The target is a four helix bundle protein from Bacteroidota.

Target sequence: MNDFRFQQLKIWQESVEIMKPLYEFAERVSLQKYYKFAEQLRSAGLSISNNIAEGSGSASDKDFANFLNISRRSVFECANMMFIFEKFGFISSSEMEETNTKLLKLSAQISSFRRTLK

Starting binder sequence: MTKRQYAKFSLDEATAAYAELLAEMLEVDDEDDARIDKLESSLTYVLALIRWRRLNGGEGGPDADND

Structure prediction before any mutation:
Amino acid sequence: MNDFRFQQLKIWQESVEIMKPLYEFAERVSLQKYYKFAEQLRSAGLSISNNIAEGSGSASDKDFANFLNISRRSVFECANMMFIFEKFGFISSSEMEETNTKLLKLSAQISSFRRTLK
Amino acid sequence: MTKRQYAKFSLDEATAAYAELLAEMLEVDDEDDARIDKLESSLTYVLALIRWRRLNGGEGGPDADND
């Protein structure tokens, strides 16, 4: 199998792993007919990995860093929705806390990686 | 606000602080690395504090360093 460069990045690998709980929560609210919430969460979750992957193909480190800024903002969009989902009872406090812990770790990894780019 | 100052917050106060820190992170200038780092550190600590207080009855908390 021919691996793309971005598949070797830990931040990309972690961004793919975090999608599993995010998509599970989106499916849960979609079954309750909250389609807009589900669509927004799926879109934000996918944006994290998509921007890392697209950024890794950039011609310059500055362009890569700009994509990573977008990816980081999508991480916090997801974190905000996890807080909202918990407050509305769509997910448990434990689920929100566990997922947001992973999202905050991913944000820190993206920030650390971005600082290596000049 | 320092981690020691957050450590004095009740569960309700920590929850409100977490929401406010998220809002600040969504508005921060992408080029303000120092502010982003501080927000990430604060969010990480406050989320751990929320979990700790929920699971342990409101006493104690994760270790805190001075900012």

All structures here are predicted, and every verdict on binding is computed from them rather than measured.

## Variant 1

Does binding to the target get worse or better with Ala7→Arg in the binder?

Prediction: Better, most likely. Position 7, in the first helix, has no steady contact with the target as either alanine or arginine. Farther off, binder Leu47 picks up target Met96 and lets go of Leu104. These contacts do not explain the gain. The variant becomes the incumbent, the best design so far and the base for the next mutation.

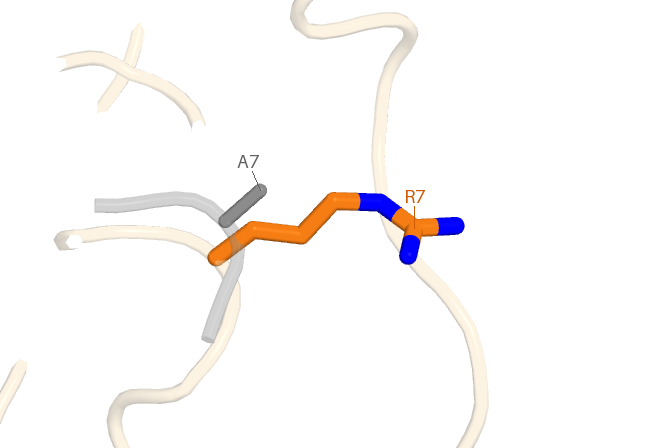
Ala7→Arg, with no target residue near enough to draw; close-ups show the old side chain in gray, the new in orange and target residues in blue. The close-ups each come from a single predicted structure, whose polar contacts are dashed; the discussion ignores those that don't recur across predictions.

## Variant 2

Is the binder likely to gain or lose affinity with Trp52→Tyr?

Prediction: Likely to lose affinity. Neither aromatic side chain engages the target steadily from this spot in the third helix. Binder Leu47 loses touch with target Met96, so the effect may be indirect, but the cause is unclear. Trp52 stays.

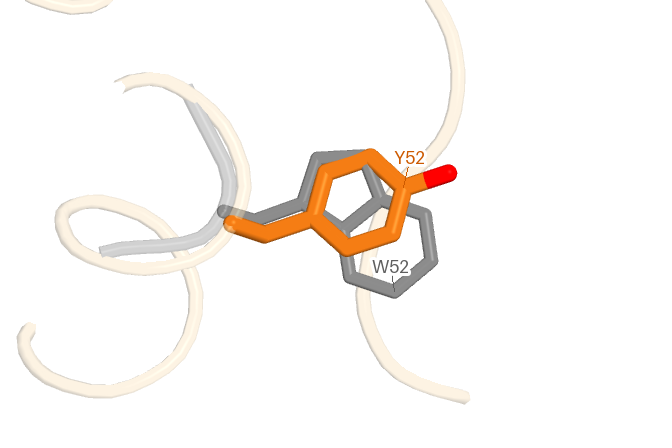
Trp52→Tyr, with no target residue within drawing range.

## Variant 3

Does the Ile36→Leu variant outperform the incumbent in binding the target?

Prediction: No, it underperforms badly. Binder Ile36, in the third helix, rests against target Arg72, and with leucine the complex cannot be modelled reliably. The two side chains are equal in size but branch at different points, so shape may matter here more than hydrophobicity alone. Ile36 is kept.

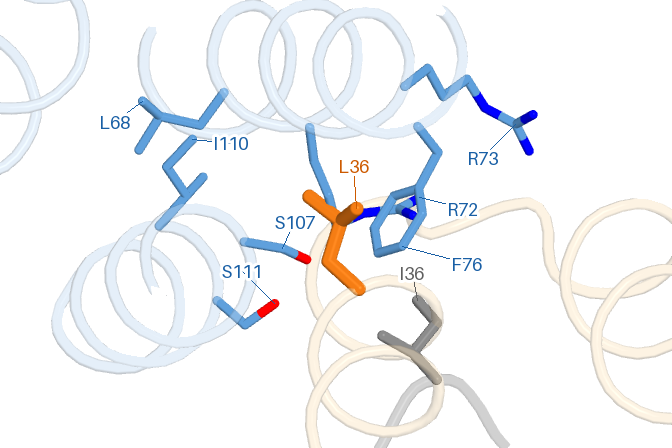
Ile36→Leu laid onto the earlier design's pose, near target Arg72, Arg73 and Phe76.

## Variant 4

If we swap in Leu47→Phe, does the binder hold onto the target any differently?

Prediction: Yes, its hold is far weaker. From the binder's third helix, Leu47 nestles among target Met96, Glu97, Asn100 and Thr101. Phenylalanine leaves no dependable binding arrangement, perhaps because its rigid ring is too large for a space that leucine fits. The mutation is dropped.

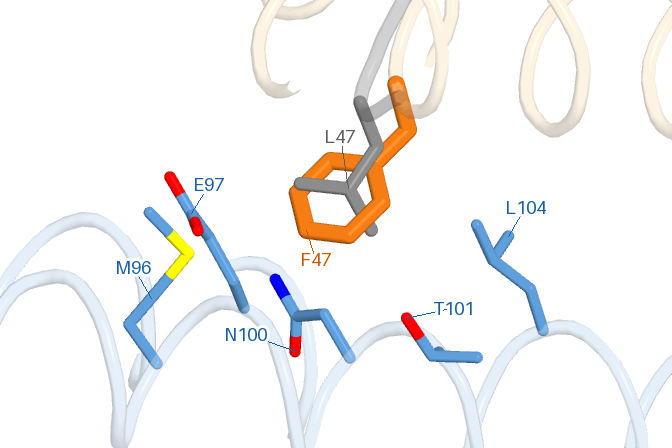
Leu47→Phe beside target Met96, Glu97, Asn100, Thr101 and Leu104.

## Variant 5

Is binding worse or better with Thr15→Arg in the binder?

Prediction: Better. Thr15, in the second helix, lies against target Phe83. Arginine keeps that contact and reaches target Glu86 to form a salt bridge. Meanwhile binder Leu47 regains target Leu104, and binder Ala19 leaves Phe83. A longer, flexible side chain with a polar tip may suit this mix of aromatic and charged surface, though the charge itself need not be the cause. This variant is the new incumbent.

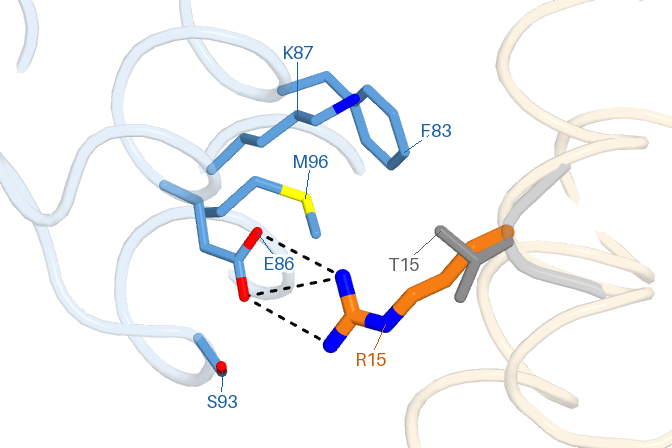
Thr15→Arg with target Phe83, Glu86 and Lys87.

## Variant 6

Now that the binder carries Arg15, would Trp52→Tyr make it a stronger or a weaker candidate?

Prediction: Neither; it seems equivalent. Position 52 again makes no steady target contact with either ring, and this time Leu47 keeps its partners. The earlier penalty may therefore depend on the surrounding sequence, or reflect variation between predictions. The incumbent stands.

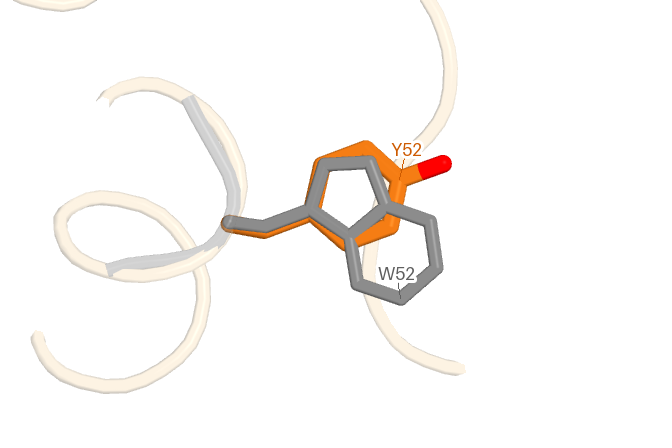
Trp52→Tyr in the Arg15 binder, with no target residue close enough to show.

## Variant 7

Can you tell whether binding gets worse or better with Gln5→Glu?

Prediction: Most likely neither. This position in the binder's first helix has no lasting contact with the target before or after. The added negative charge presumably has nothing there to attract or repel, and Gln5 remains.

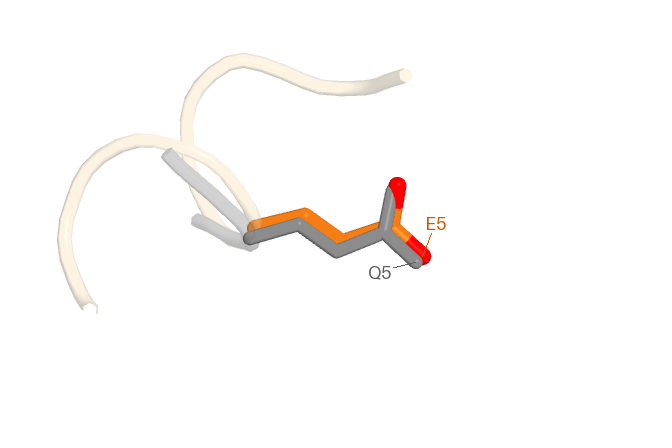
Gln5→Glu, with no target residue near enough to appear.

## Variant 8

Is Leu43→Glu + Arg54→His likely to gain or lose affinity for the target?

Prediction: Likely to lose a great deal. Both positions are in the binder's third helix. Leu43 sits against target Phe76 and Leu104, while Arg54 touches target Ser93 and forms a salt bridge with Glu97. The variant cannot be placed on the target with confidence. Glutamate would put a charge into a hydrophobic patch, and histidine is shorter than arginine and mostly neutral. Either could be responsible, and neither is kept.

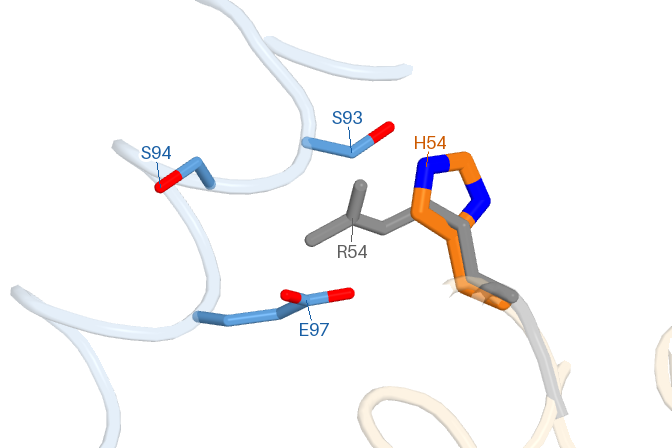
Arg54→His laid onto the earlier design's pose, near target Ser93, Ser94 and Glu97.

## Variant 9

Is it fair to say that Leu22→Ile + Ile36→Lys outperforms the incumbent?

Prediction: No, it falls far short. In the binder's second helix, Leu22 meets target Ala79, whereas isoleucine leans on Phe76 and Asn80 instead. Binder Lys36 still lies along target Arg72 but brings a positive charge close to both Arg72 and Arg114. Repulsion is a plausible cause, though it cannot be separated from the altered fit at 22. Both mutations are discarded.

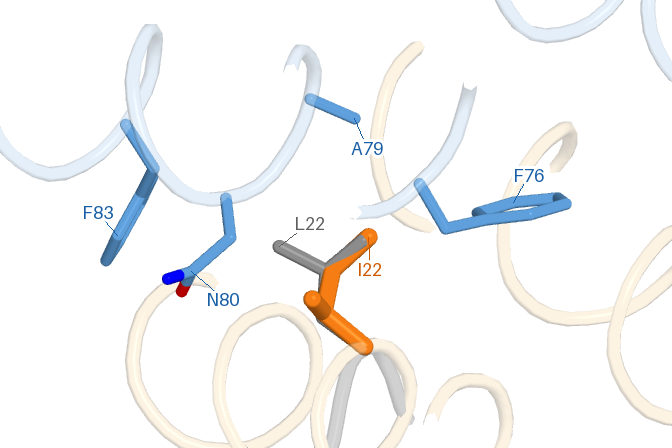
Leu22→Ile among target Phe76, Ala79, Asn80 and Phe83.

## Variant 10

With Glu31→Met swapped in, does the binder hold on any differently?

Prediction: Yes, it loses much of its hold. Glu31, in the loop between the binder's second and third helices, forms a salt bridge with target Arg114. Uncharged methionine cannot do this, and no reliable complex emerges. That suggests the acid helps anchor the loop to an arginine-rich part of the target. Glu31 stays.

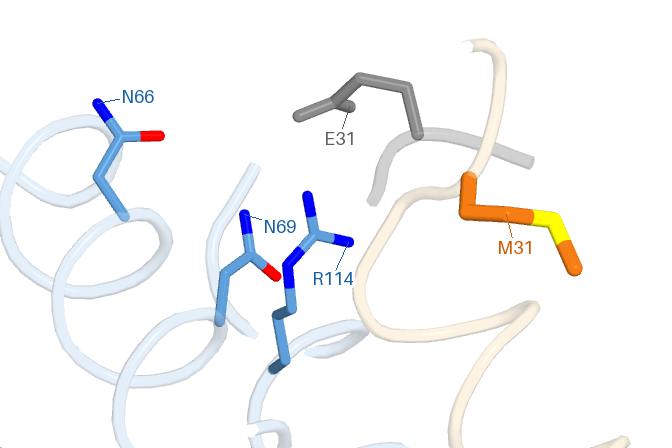
Glu31→Met laid onto the earlier design's pose, near target Asn66, Asn69 and Arg114.

## Variant 11

Is binding to the target worse or better with Leu22→Ala?

Prediction: Much worse. Binder Leu22 reaches target Ala79, but alanine makes no steady contact. Along the same helix, Arg15 comes away from target Phe83 and Tyr18 loses its hydrogen bond to target Asn100. Leucine probably fills the room above the small Ala79 and helps seat the whole helix, so it is retained.

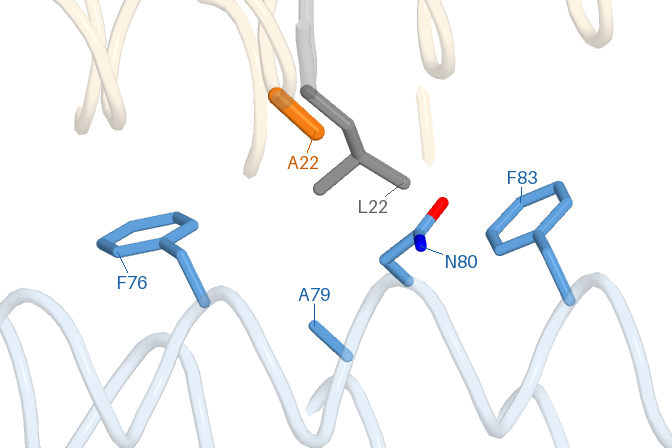
Leu22→Ala facing target Phe76, Ala79, Asn80 and Phe83.

## Variant 12

Would Leu47→Thr make the binder a stronger or a weaker candidate?

Prediction: Far weaker, it seems. The incumbent's Leu47 fits against target Met96, Glu97, Asn100, Thr101 and Leu104. The smaller, more polar threonine only grazes Glu97, Thr101 and Leu104, and a new contact between binder Leu22 and target Asn80 does not compensate. Taken with the phenylalanine result, this points to a site that needs a hydrophobic side chain of medium size. Leu47 remains.

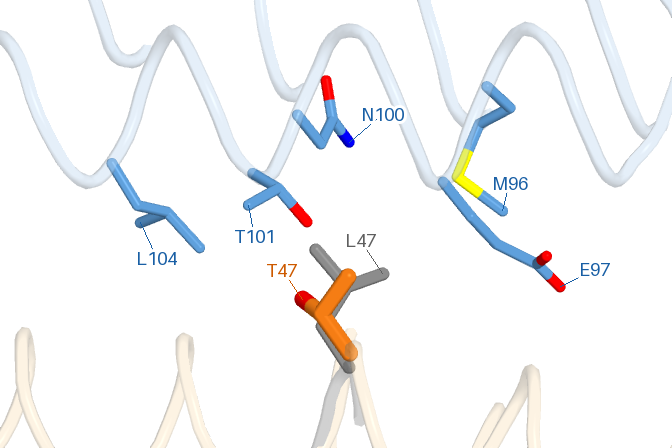
Leu47→Thr with target Met96, Glu97, Asn100, Thr101 and Leu104.

## Variant 13

Does binding get worse or better with Glu40→Tyr + Arg51→Tyr?

Prediction: Much worse, most likely. In the binder's third helix, Glu40 hydrogen-bonds to target Ser107 and Ser111, and Arg51 lies along target Glu97. With both tyrosines, the binder's placement becomes uncertain. Stiff rings may fit poorly where flexible polar side chains sat, but the loss cannot be assigned to one position. The incumbent is unchanged.

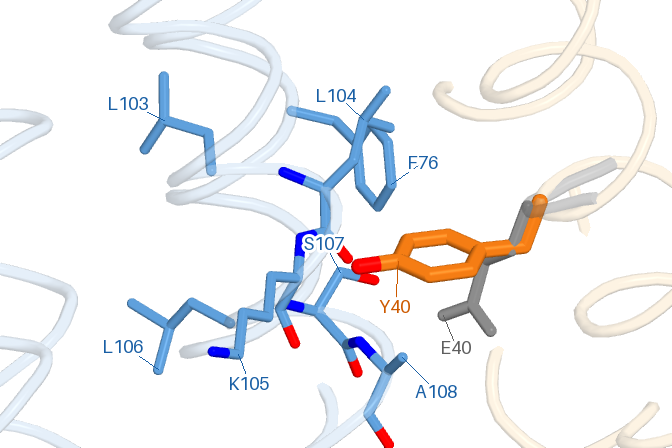
Glu40→Tyr laid onto the earlier design's pose, near target Phe76, Leu104, Ser107 and Ala108.

## Variant 14

Is the Glu27→Asn variant likely to gain or lose affinity?

Prediction: Likely neither; affinity probably holds. At the end of the binder's second helix, glutamate and asparagine alike only brush target Arg73. An acid near an arginine seems to add little when the two hardly meet. Glu27 is left in place.

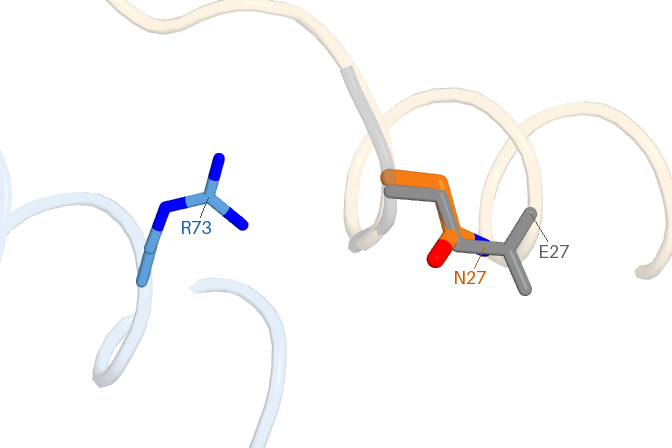
Glu27→Asn next to target Arg73.

## Variant 15

Does Arg15→Trp bind the target better than the incumbent does?

Prediction: No, it does far worse. Binder Arg15 lies against target Phe83 and pairs with Glu86. Tryptophan might look a natural partner for Phe83, yet it yields no trustworthy model of the complex. Threonine binds in the models without a salt bridge, so the ring's bulk is a likelier culprit than the lost charge. Arg15 is kept.

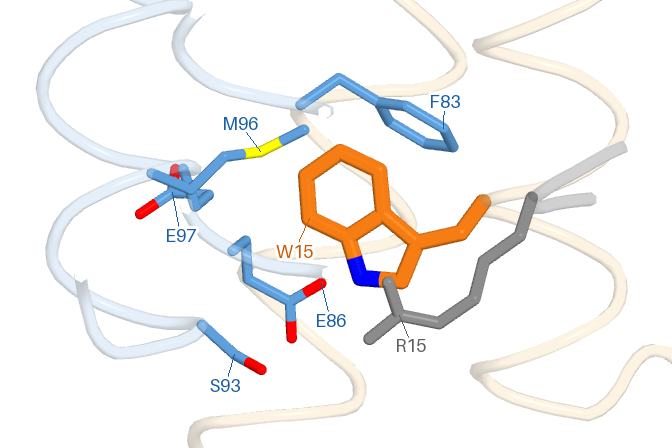
Arg15→Trp near target Phe83, Glu86 and Met96.

## Variant 16

If we swap in Ala23→Arg + Glu40→Arg, does the binder's hold change?

Prediction: Yes, it holds on better. Position 23, in the binder's second helix, has no steady target contact either way. Binder Arg40 keeps glutamate's hydrogen bonds to target Ser107 and Ser111, adds a bond to the Ser107 backbone and settles against Ala108. Its reach and hydrogen-bond donors may outweigh both the nearby like charge of target Arg115 and binder Leu47's lost contact with target Leu104. Neither mutation is tested alone, so the credit belongs to the pair, and both enter the incumbent.

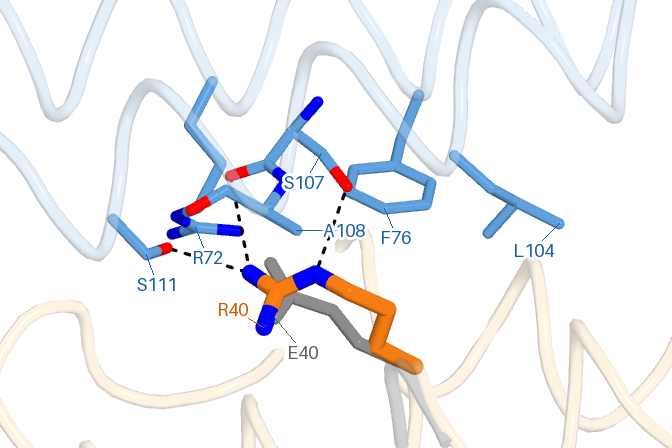
Glu40→Arg with target Ser107, Ala108 and Ser111.

## Variant 17

Is binding worse or better with Met25→Trp?

Prediction: Much worse. Met25, in the binder's second helix, rests on target Phe76, and tryptophan touches Arg72 as well. Binder Asp30 gains a backbone hydrogen bond to target Arg72 and contact with Arg73, and binder Glu31 bonds to target Asn69. However, Asp30 loses its salt bridge with Arg72, and binder Leu26 lifts off target Phe76 and Asn80. The large ring seems to displace its neighbors from more useful contacts. Met25 stays.

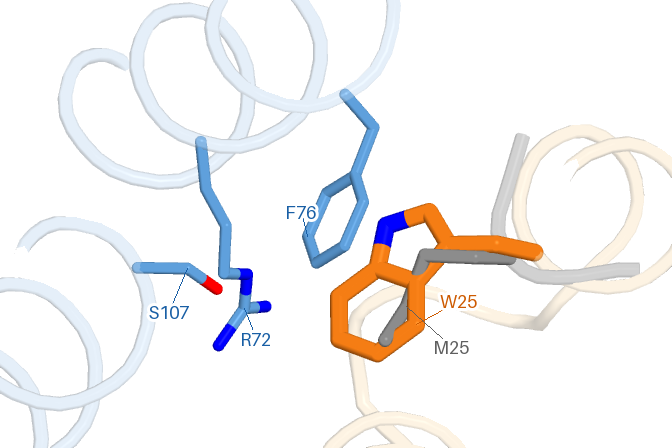
Met25→Trp beside target Arg72, Phe76 and Ser107.

## Variant 18

Would Val28→Asp + Glu31→Gln be a stronger or a weaker candidate?

Prediction: Much weaker, it seems. In the binder's loop, Val28's backbone hydrogen bond to target Arg73 disappears with aspartate. Gln31 trades the salt bridge with target Arg114 for a hydrogen bond to Asn69. Binder Leu26 also loses its backbone bond to Arg73, and binder Asp30 parts from Asn69 and Arg72. New contacts from binder Asp33 to target Arg72 and binder Arg40 to target Phe76 do not make up the difference. The result fits a need for charge at 31, though Asp28 may also unsettle the loop. Neither mutation is adopted.

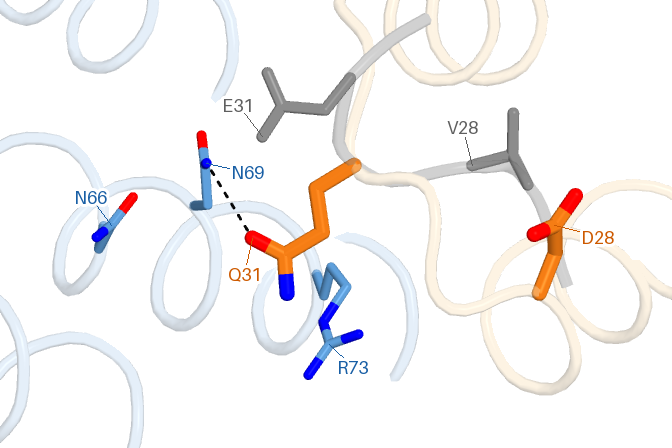
Glu31→Gln and Val28→Asp, with the old binder laid onto the new pose, near target Asn66, Asn69 and Arg73.

## Variant 19

Does binding to the target get worse or better with Arg15→Gln?

Prediction: Most likely neither. Binder Gln15 only skims target Phe83 and cannot form arginine's salt bridge with Glu86. That bridge therefore appears dispensable, and what the two residues share, a flexible chain with a polar end, may matter more. The incumbent keeps Arg15.

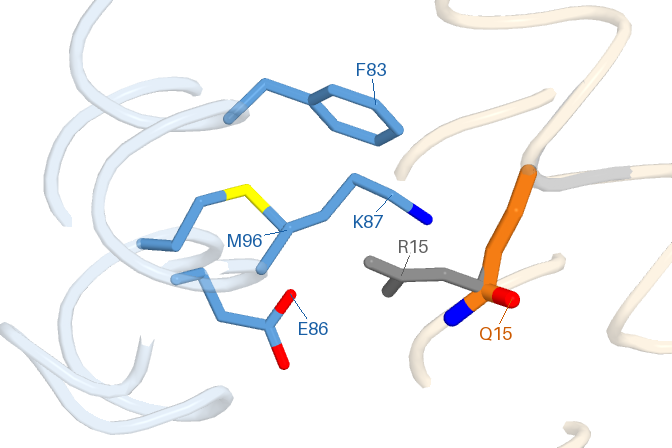
Arg15→Gln with target Phe83, Glu86, Lys87 and Met96.

## What the predictions favor

The best design is variant 16, carrying Ala7→Arg + Thr15→Arg + Ala23→Arg + Glu40→Arg. Its modelled interface is confident, and it is predicted to bind far better than the starting binder.

Final binder sequence: MTKRQYRKFSLDEARAAYAELLREMLEVDDEDDARIDKLRSSLTYVLALIRWRRLNGGEGGPDADND

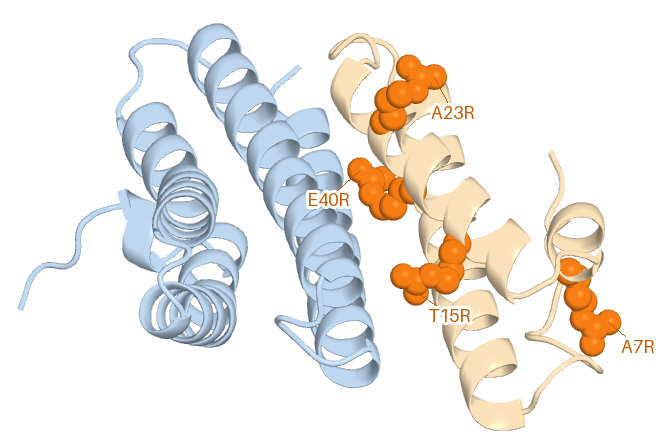
The final complex, with the target in pale blue, the binder in pale orange and side chains that differ from the start as orange spheres.

The predictions favor closely fitted hydrophobic side chains on the binder's second and third helices: Leu22 over target Ala79 and Phe83, Met25 on Phe76, Ile36 against Arg72, and Leu47 beside Met96, Glu97 and Asn100. Binder Tyr18, Leu26 and Leu43 complete this surface, though none is tested alone.

Around it, they favor acids facing the target's arginines, with the clearest evidence for binder Glu31 at target Arg114. Binder Asp30, Asp33 and Asp37 also form salt bridges in this region, and binder Arg54 pairs with target Glu97. Long, flexible polar residues suit binder position 15, where arginine or glutamine serves, and probably position 40, facing target Ser107 and Ser111. Arg7 and Arg23 come with predicted gains but have no direct contact to explain them.

The changes to avoid, by these predictions, are bulky rings at binder positions 15, 25 and 47, small residues at 22 and 47, different branching at 36, and loss of the acid at 31. Paired mutations also suggest keeping positive charge away from position 36 and negative charge away from 43.